The starting design is a 126-residue nanobody set against a DUF5679 domain-containing protein from the Microgenomates group.

Target sequence: MFKNIIAPVQAWLLSRGQCVGCGSSLKNGKSEKAKVKDHDKVTCKCGRIFMFNTTNQTYRRALFEEV

Starting nanobody: QVQLQESGGGLVQPGGSLRLSCAASGFDFSIFLMYWVRQAPEKGLEWVSTIFSDNSFKYYKDSVKGRFTVSRDNAKNTLYLQMNSLKPEDAAQYYCAKLGDGDYESSGDFDEYFYRGQGTQVTVSS

Residues are numbered sequentially along each chain, not by an antibody scheme. Every structure and change in binding described here is a computed prediction rather than a measurement.

The nanobody's Y35, V37, L45, W47 and F114 cover a hydrophobic helical patch made of target F2, I5, I6 and V9. In CDR2, F52 and Y59 meet target L13 and W12, while L33 of CDR1 lies against the target loop from V20 to C22. CDR3 uses its backbone to hydrogen bond with target R48, I49, R61 and A62, and its E105 forms a salt bridge with target K3. Each trial modifies the baseline, meaning the best design so far.

Trial 1 replaces G with S at position 102 and F with L at 114. The modelled interaction holds level, so neither is kept. The bond from position 102 to target R61 uses the backbone, which serine also supplies, and leucine still covers target F2 and I6.

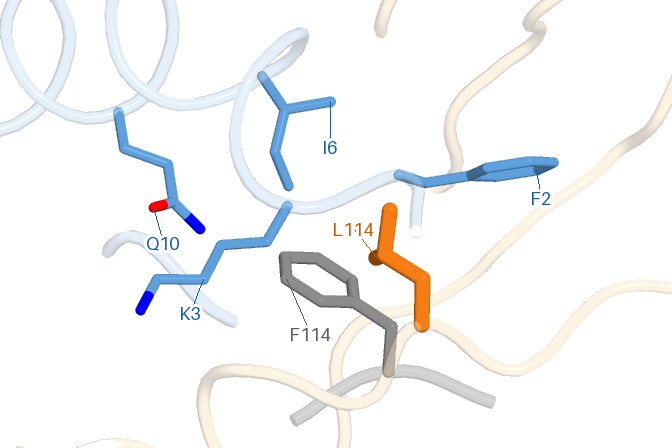
F to L at position 114 near target F2 and I6, with the old side chain gray, the new one orange and target residues blue. The close-ups each come from a single predicted structure, whose polar contacts are dashed; the text goes by what most predictions agree on, which may be fewer bonds.

Trial 2 combines F to H at position 32, S to E at 53, F to E at 57 and F to I at 110. By the score it is about even, and the baseline stays. Binder E53 gains a hydrogen bond to target S24 and a salt bridge to K45, but binder L33 loses its packing against target V20, which may offset them.

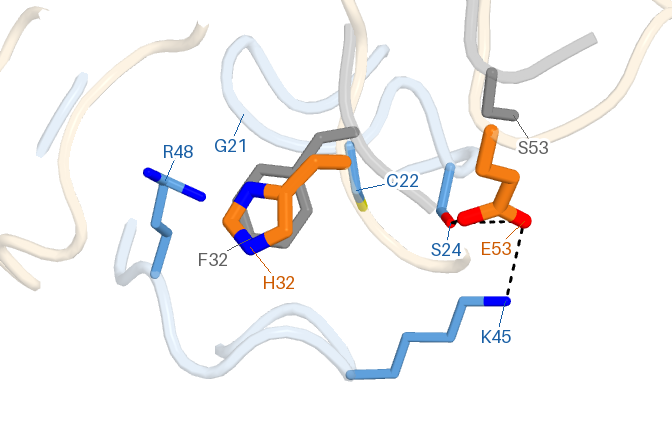
S to E at position 53 and F to H at 32, with target C22, S24, K45 and R48.

In trial 3, Y to R at position 104 and S to M at 106 make little difference to the score and are dropped. The arginine gives up tyrosine's packing against target F64 and V67, and backbone bonds to target R61 and A62 disappear. The contacts do not explain why this costs so little.

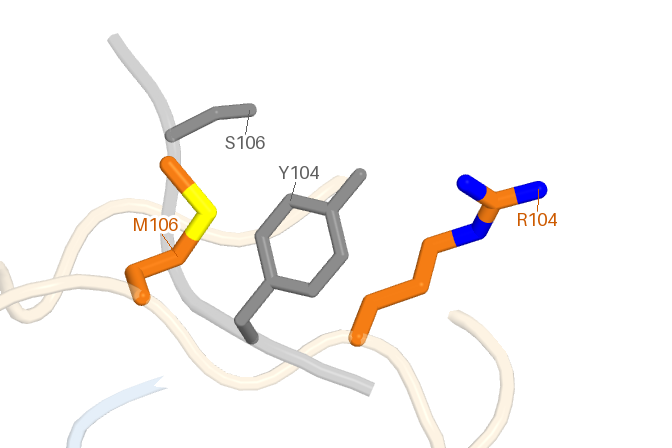
Y to R at position 104 and S to M at 106, with the old binder laid onto the new pose.

Trial 4 makes L to Y at position 33, F to N at 57, Y to R at 59 and Y to F at 104. The modelled interaction gets much weaker, and the nanobody cannot be placed reliably. Leucine sits close against the target loop around G21, where tyrosine may be too bulky, although any of the replacements could contribute.

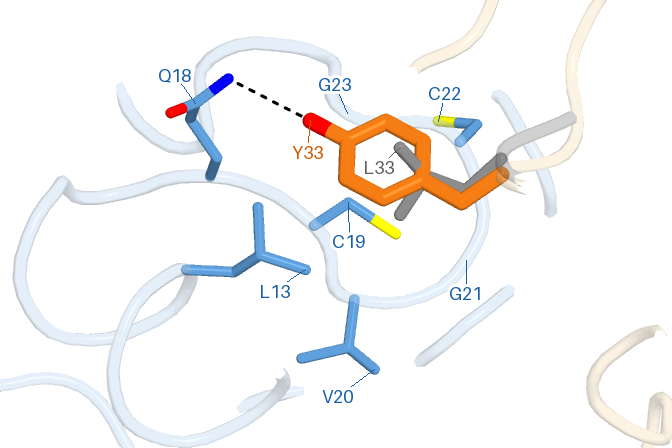
L to Y at position 33, beside target L13 and the loop from Q18 to G23.

Trial 5 tries L to Q at position 33, Y to W at 59, G to E at 100 and D to I at 103, and is far inferior by the score. With no dependable structure, the cause is uncertain. Glutamine puts a polar group where leucine meets target V20, and a side chain at 100 might disturb the backbone bond to target R48.

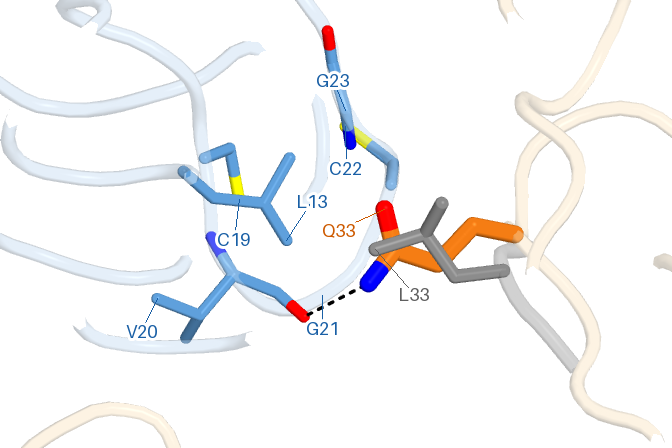
L to Q at position 33, with target L13, V20, G21 and C22.

Trial 6 brings I to Y at position 31, T to K at 50, Y to D at 59 and Y to W at 104. The modelled interaction weakens sharply, and its geometry is unresolved. Positions 50 and 59 face target V9 and W12 in the baseline, so charges against this hydrophobic surface are a plausible cause.

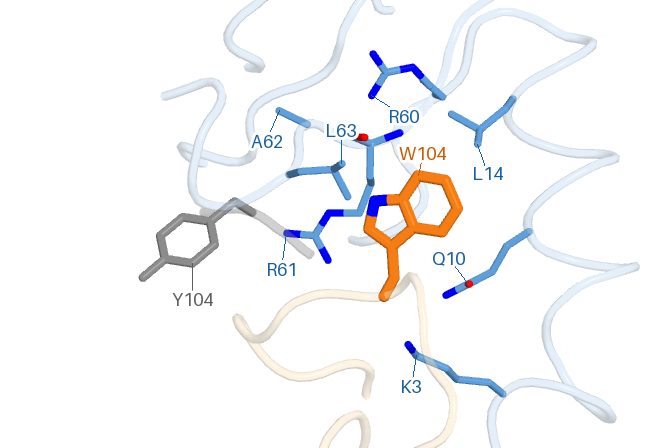
Y to W at position 104, laid onto the earlier pose near target R61, A62 and L63.

Trial 7, F to Y at position 32 with G to Q at 102, roughly ties with the baseline and is set aside. Glutamine keeps the backbone bond to target R61. New contacts appear elsewhere, including a hydrogen bond from binder Y35 to the backbone of target V20, without a predicted benefit.

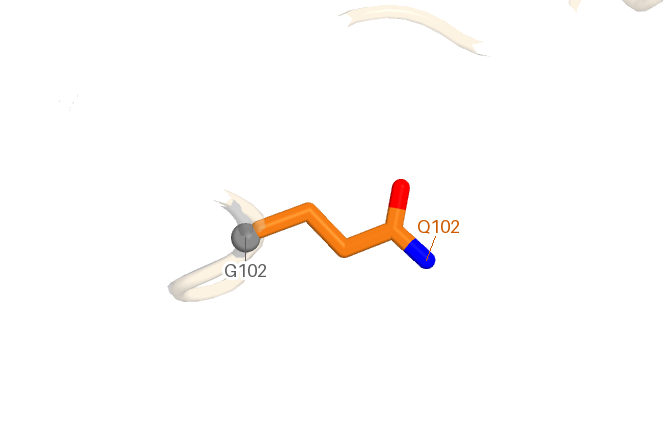
G to Q at position 102 of the binder.

Trial 8 pairs L to I at position 99 with F to Y at 110. The modelled interaction is essentially unchanged, and the baseline stands. Isoleucine keeps target V20 and R48 and adds G21, while tyrosine reaches target A7. Extra contacts need not improve a design.

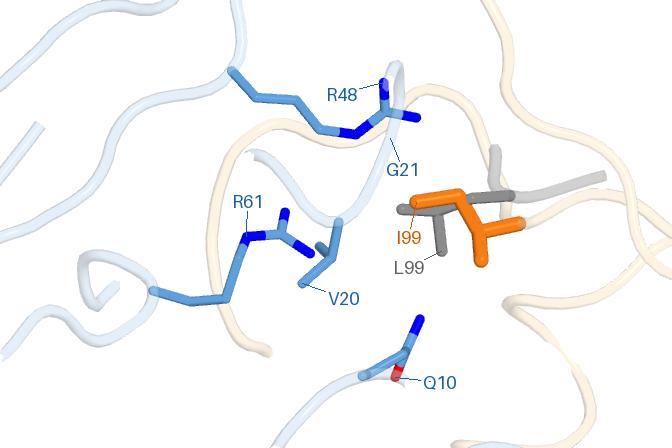
L to I at position 99, among target V20, G21 and R48.

With trial 9, F to E at position 32 and D to S at 103, the modelled interaction gets stronger. Where phenylalanine only grazes target R48, glutamate forms a salt bridge with it. Serine preserves the backbone pairing with target I49, packs against that residue and adds hydrogen bonds to target G47 and R61. Charge pairing and a closer fit along the strand may both help, and both replacements enter the baseline.

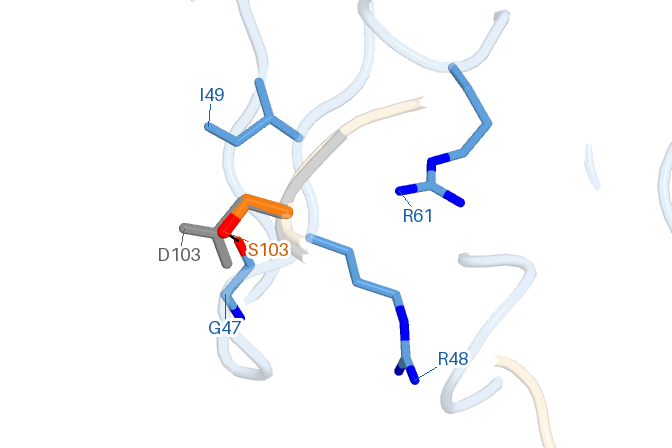
D to S at position 103, with target G47, R48, I49 and R61.

Trial 10 introduces E to K at position 32, T to S at 50, D to G at 111 and F to H at 114. It is markedly inferior by the score and yields no trustworthy pose. Lysine puts a positive charge where glutamate pairs with target R48, so repulsion is one likely contributor.

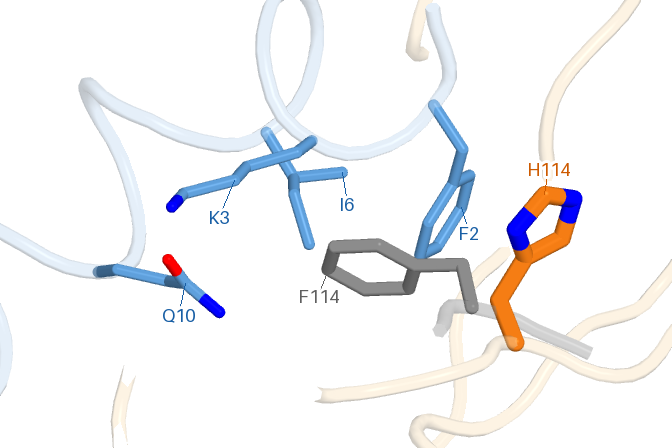
F to H at position 114, near target F2, K3 and I6.

Trial 11, G to L at position 102 and E to D at 112, is superior by the score and becomes the baseline. The contacts offer no clear reason. Leucine retains the backbone bond to target R61, and position 112 has no lasting contact before or after. Binder Y104 gains a bond to target R61, while binder S103 loses those to G47 and R61.

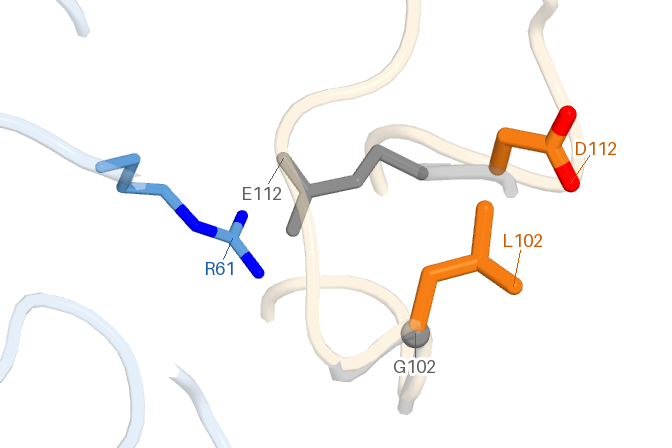
G to L at position 102 and E to D at 112, with target R61.

Trial 12 makes L to T at position 33, Y to W at 35, S to R at 103 and S to E at 106. The modelled interaction gets weaker. Tryptophan extends from target I6 to V9 and Q10, but threonine, though still hydrogen bonded to target G21, no longer packs against it, and neither does binder L99. Looser coverage of that loop may outweigh the gain on the helix.

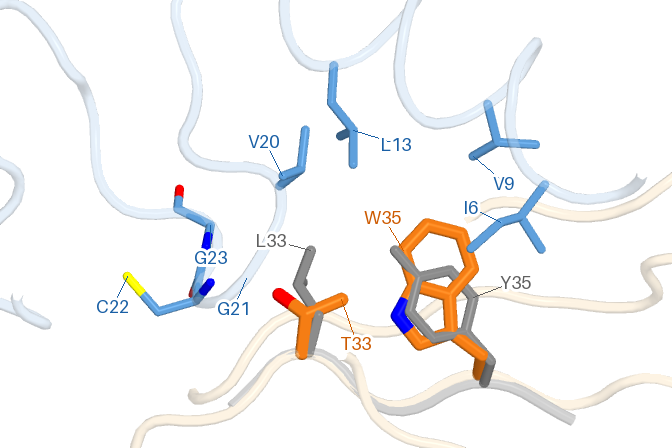
L to T at position 33 and Y to W at 35, with target I6, V9, G21 and C22.

Trial 13 combines F to R at position 57, L to I at 99, L to G at 102 and F to G at 114. The result is superior by the score, and all four are carried forward. Glycine at 114 gives up packing against target F2 and I6, yet binder I99 and Y35 now reach F2, Y35 adds target V9, and binder L33 meets target L13. Removing the ring may let its neighbours settle closer. Since I99 brings no gain in trial 8, any benefit from it probably depends on its surroundings.

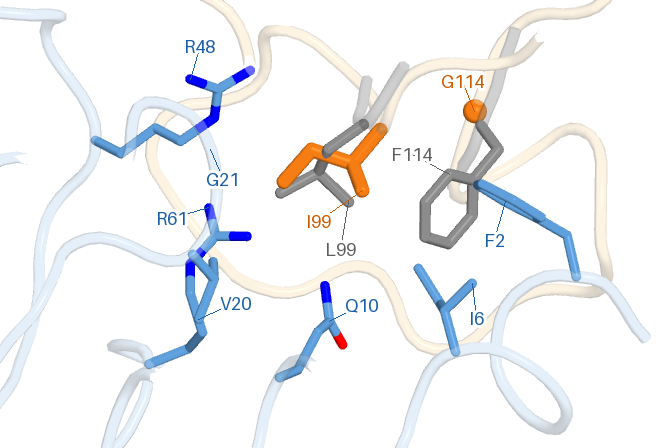
L to I at position 99 and F to G at 114, with target F2, I6, V20 and R48.

In trial 14, F to H at position 52 and K to Q at 98 make the modelled interaction much weaker. Removing lysine's positive charge near target R48 looks helpful in principle. However, the smaller, more polar histidine loses phenylalanine's contact with target W12 and L13, and binder Y35 leaves target F2 and V9. Lost hydrophobic packing probably dominates.

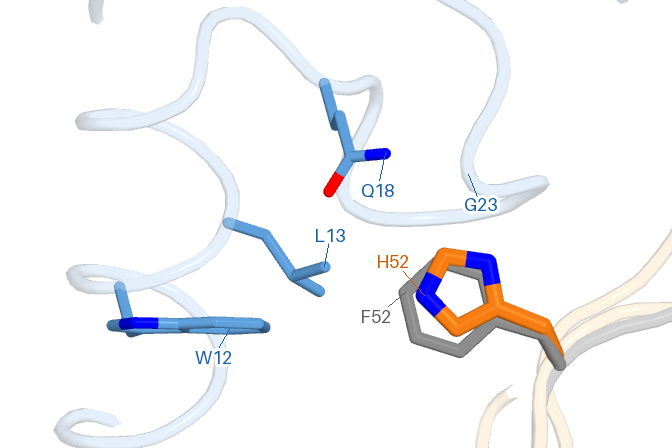
F to H at position 52, with target W12, L13, Q18 and G23.

Trial 15 tests E to S at position 32, Y to R at 104, E to D at 105 and Y to R at 113. It is far inferior by the score, with an uncertain pose. The replacements remove the acid paired with target R48, shorten the one paired with target K3 and put a positive charge where tyrosine touches K3. Because R104 is tolerated in trial 3, it may not be the main cause.

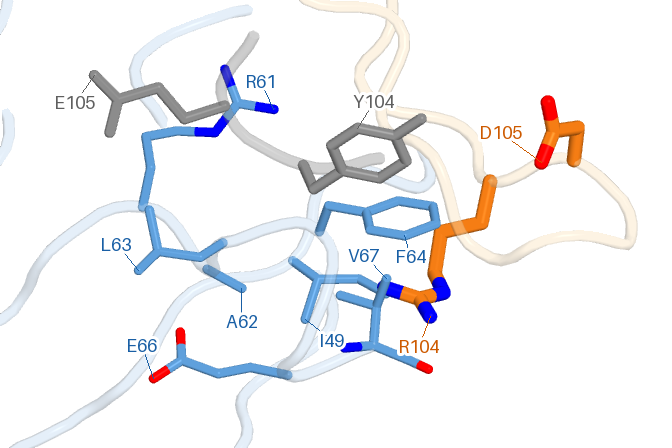
Y to R at position 104 and E to D at 105, laid onto the earlier pose near target R61, F64 and V67.

After S to P at position 103 and E to A at 105 in trial 16, the modelled interaction is weaker. Backbone pairing with target I49 and A62 survives, but the hydrogen bond to target G47 and the salt bridge to target K3 are gone. This suggests that the polar side chains add something beyond the backbone's contribution.

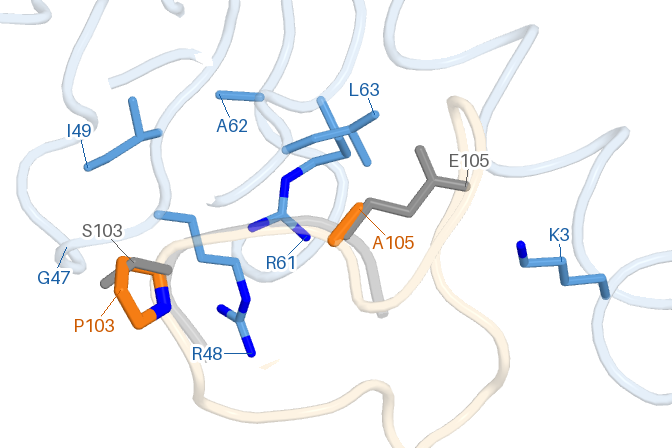
S to P at position 103 and E to A at 105, with target K3, G47, I49 and A62.

Trial 17, I to P at position 99 and Y to P at 113, is inferior by the score. P99 keeps only target G21, losing F2, V20 and R48, and P113 loses target K3. Proline probably lacks the reach of either original side chain and may also reshape CDR3.

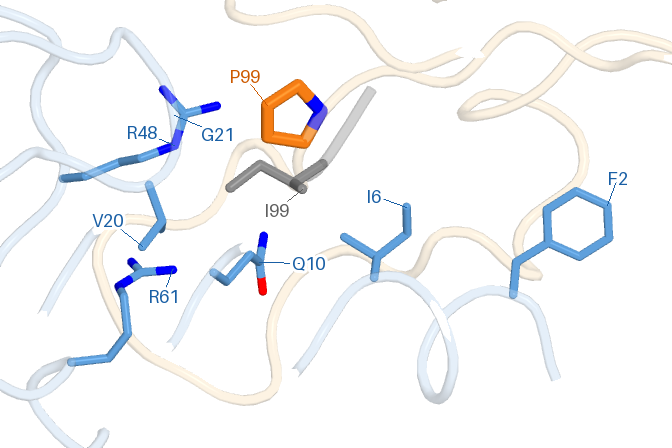
I to P at position 99, with target F2, V20, G21 and R48.

The best design is the one from trial 13, far superior to the start by the score and with a confidently predicted interface. It carries F to E at position 32, F to R at 57, L to I at 99, D to S at 103, E to D at 112 and F to G at 114, with position 102 back to glycine.

Final nanobody: QVQLQESGGGLVQPGGSLRLSCAASGFDFSIELMYWVRQAPEKGLEWVSTIFSDNSRKYYKDSVKGRFTVSRDNAKNTLYLQMNSLKPEDAAQYYCAKIGDGSYESSGDFDDYGYRGQGTQVTVSS

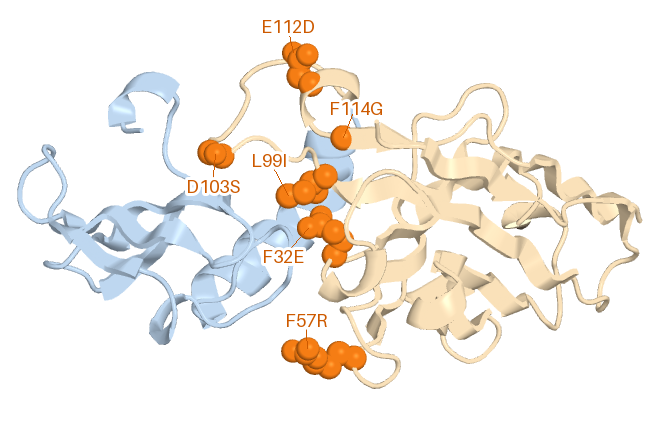
The whole final complex, with the target pale blue, the binder pale orange and side chains that differ from the start as orange spheres.

Against this target, the predictions favor hydrophobic coverage of the helical face and the neighbouring loop. That means aliphatic side chains at binder positions 33 and 99, aromatic ones at 35, 52 and 59, and the framework's V37, L45 and W47. A large side chain at 114 is unnecessary. They also favor a CDR3 backbone that hydrogen bonds to target R48, I49, R61 and A62, with a small polar residue at 103, while 102 accepts varied side chains. Glutamates at binder positions 32 and 105 complement target R48 and K3.

The cautions come from combined replacements, so each is an inference. The predictions disfavor polar or bulky substitutes for binder L33, histidine at 52, charges at 50 and 59, a positive charge at 32, loss of the acid at 105, and prolines that remove CDR3 contacts.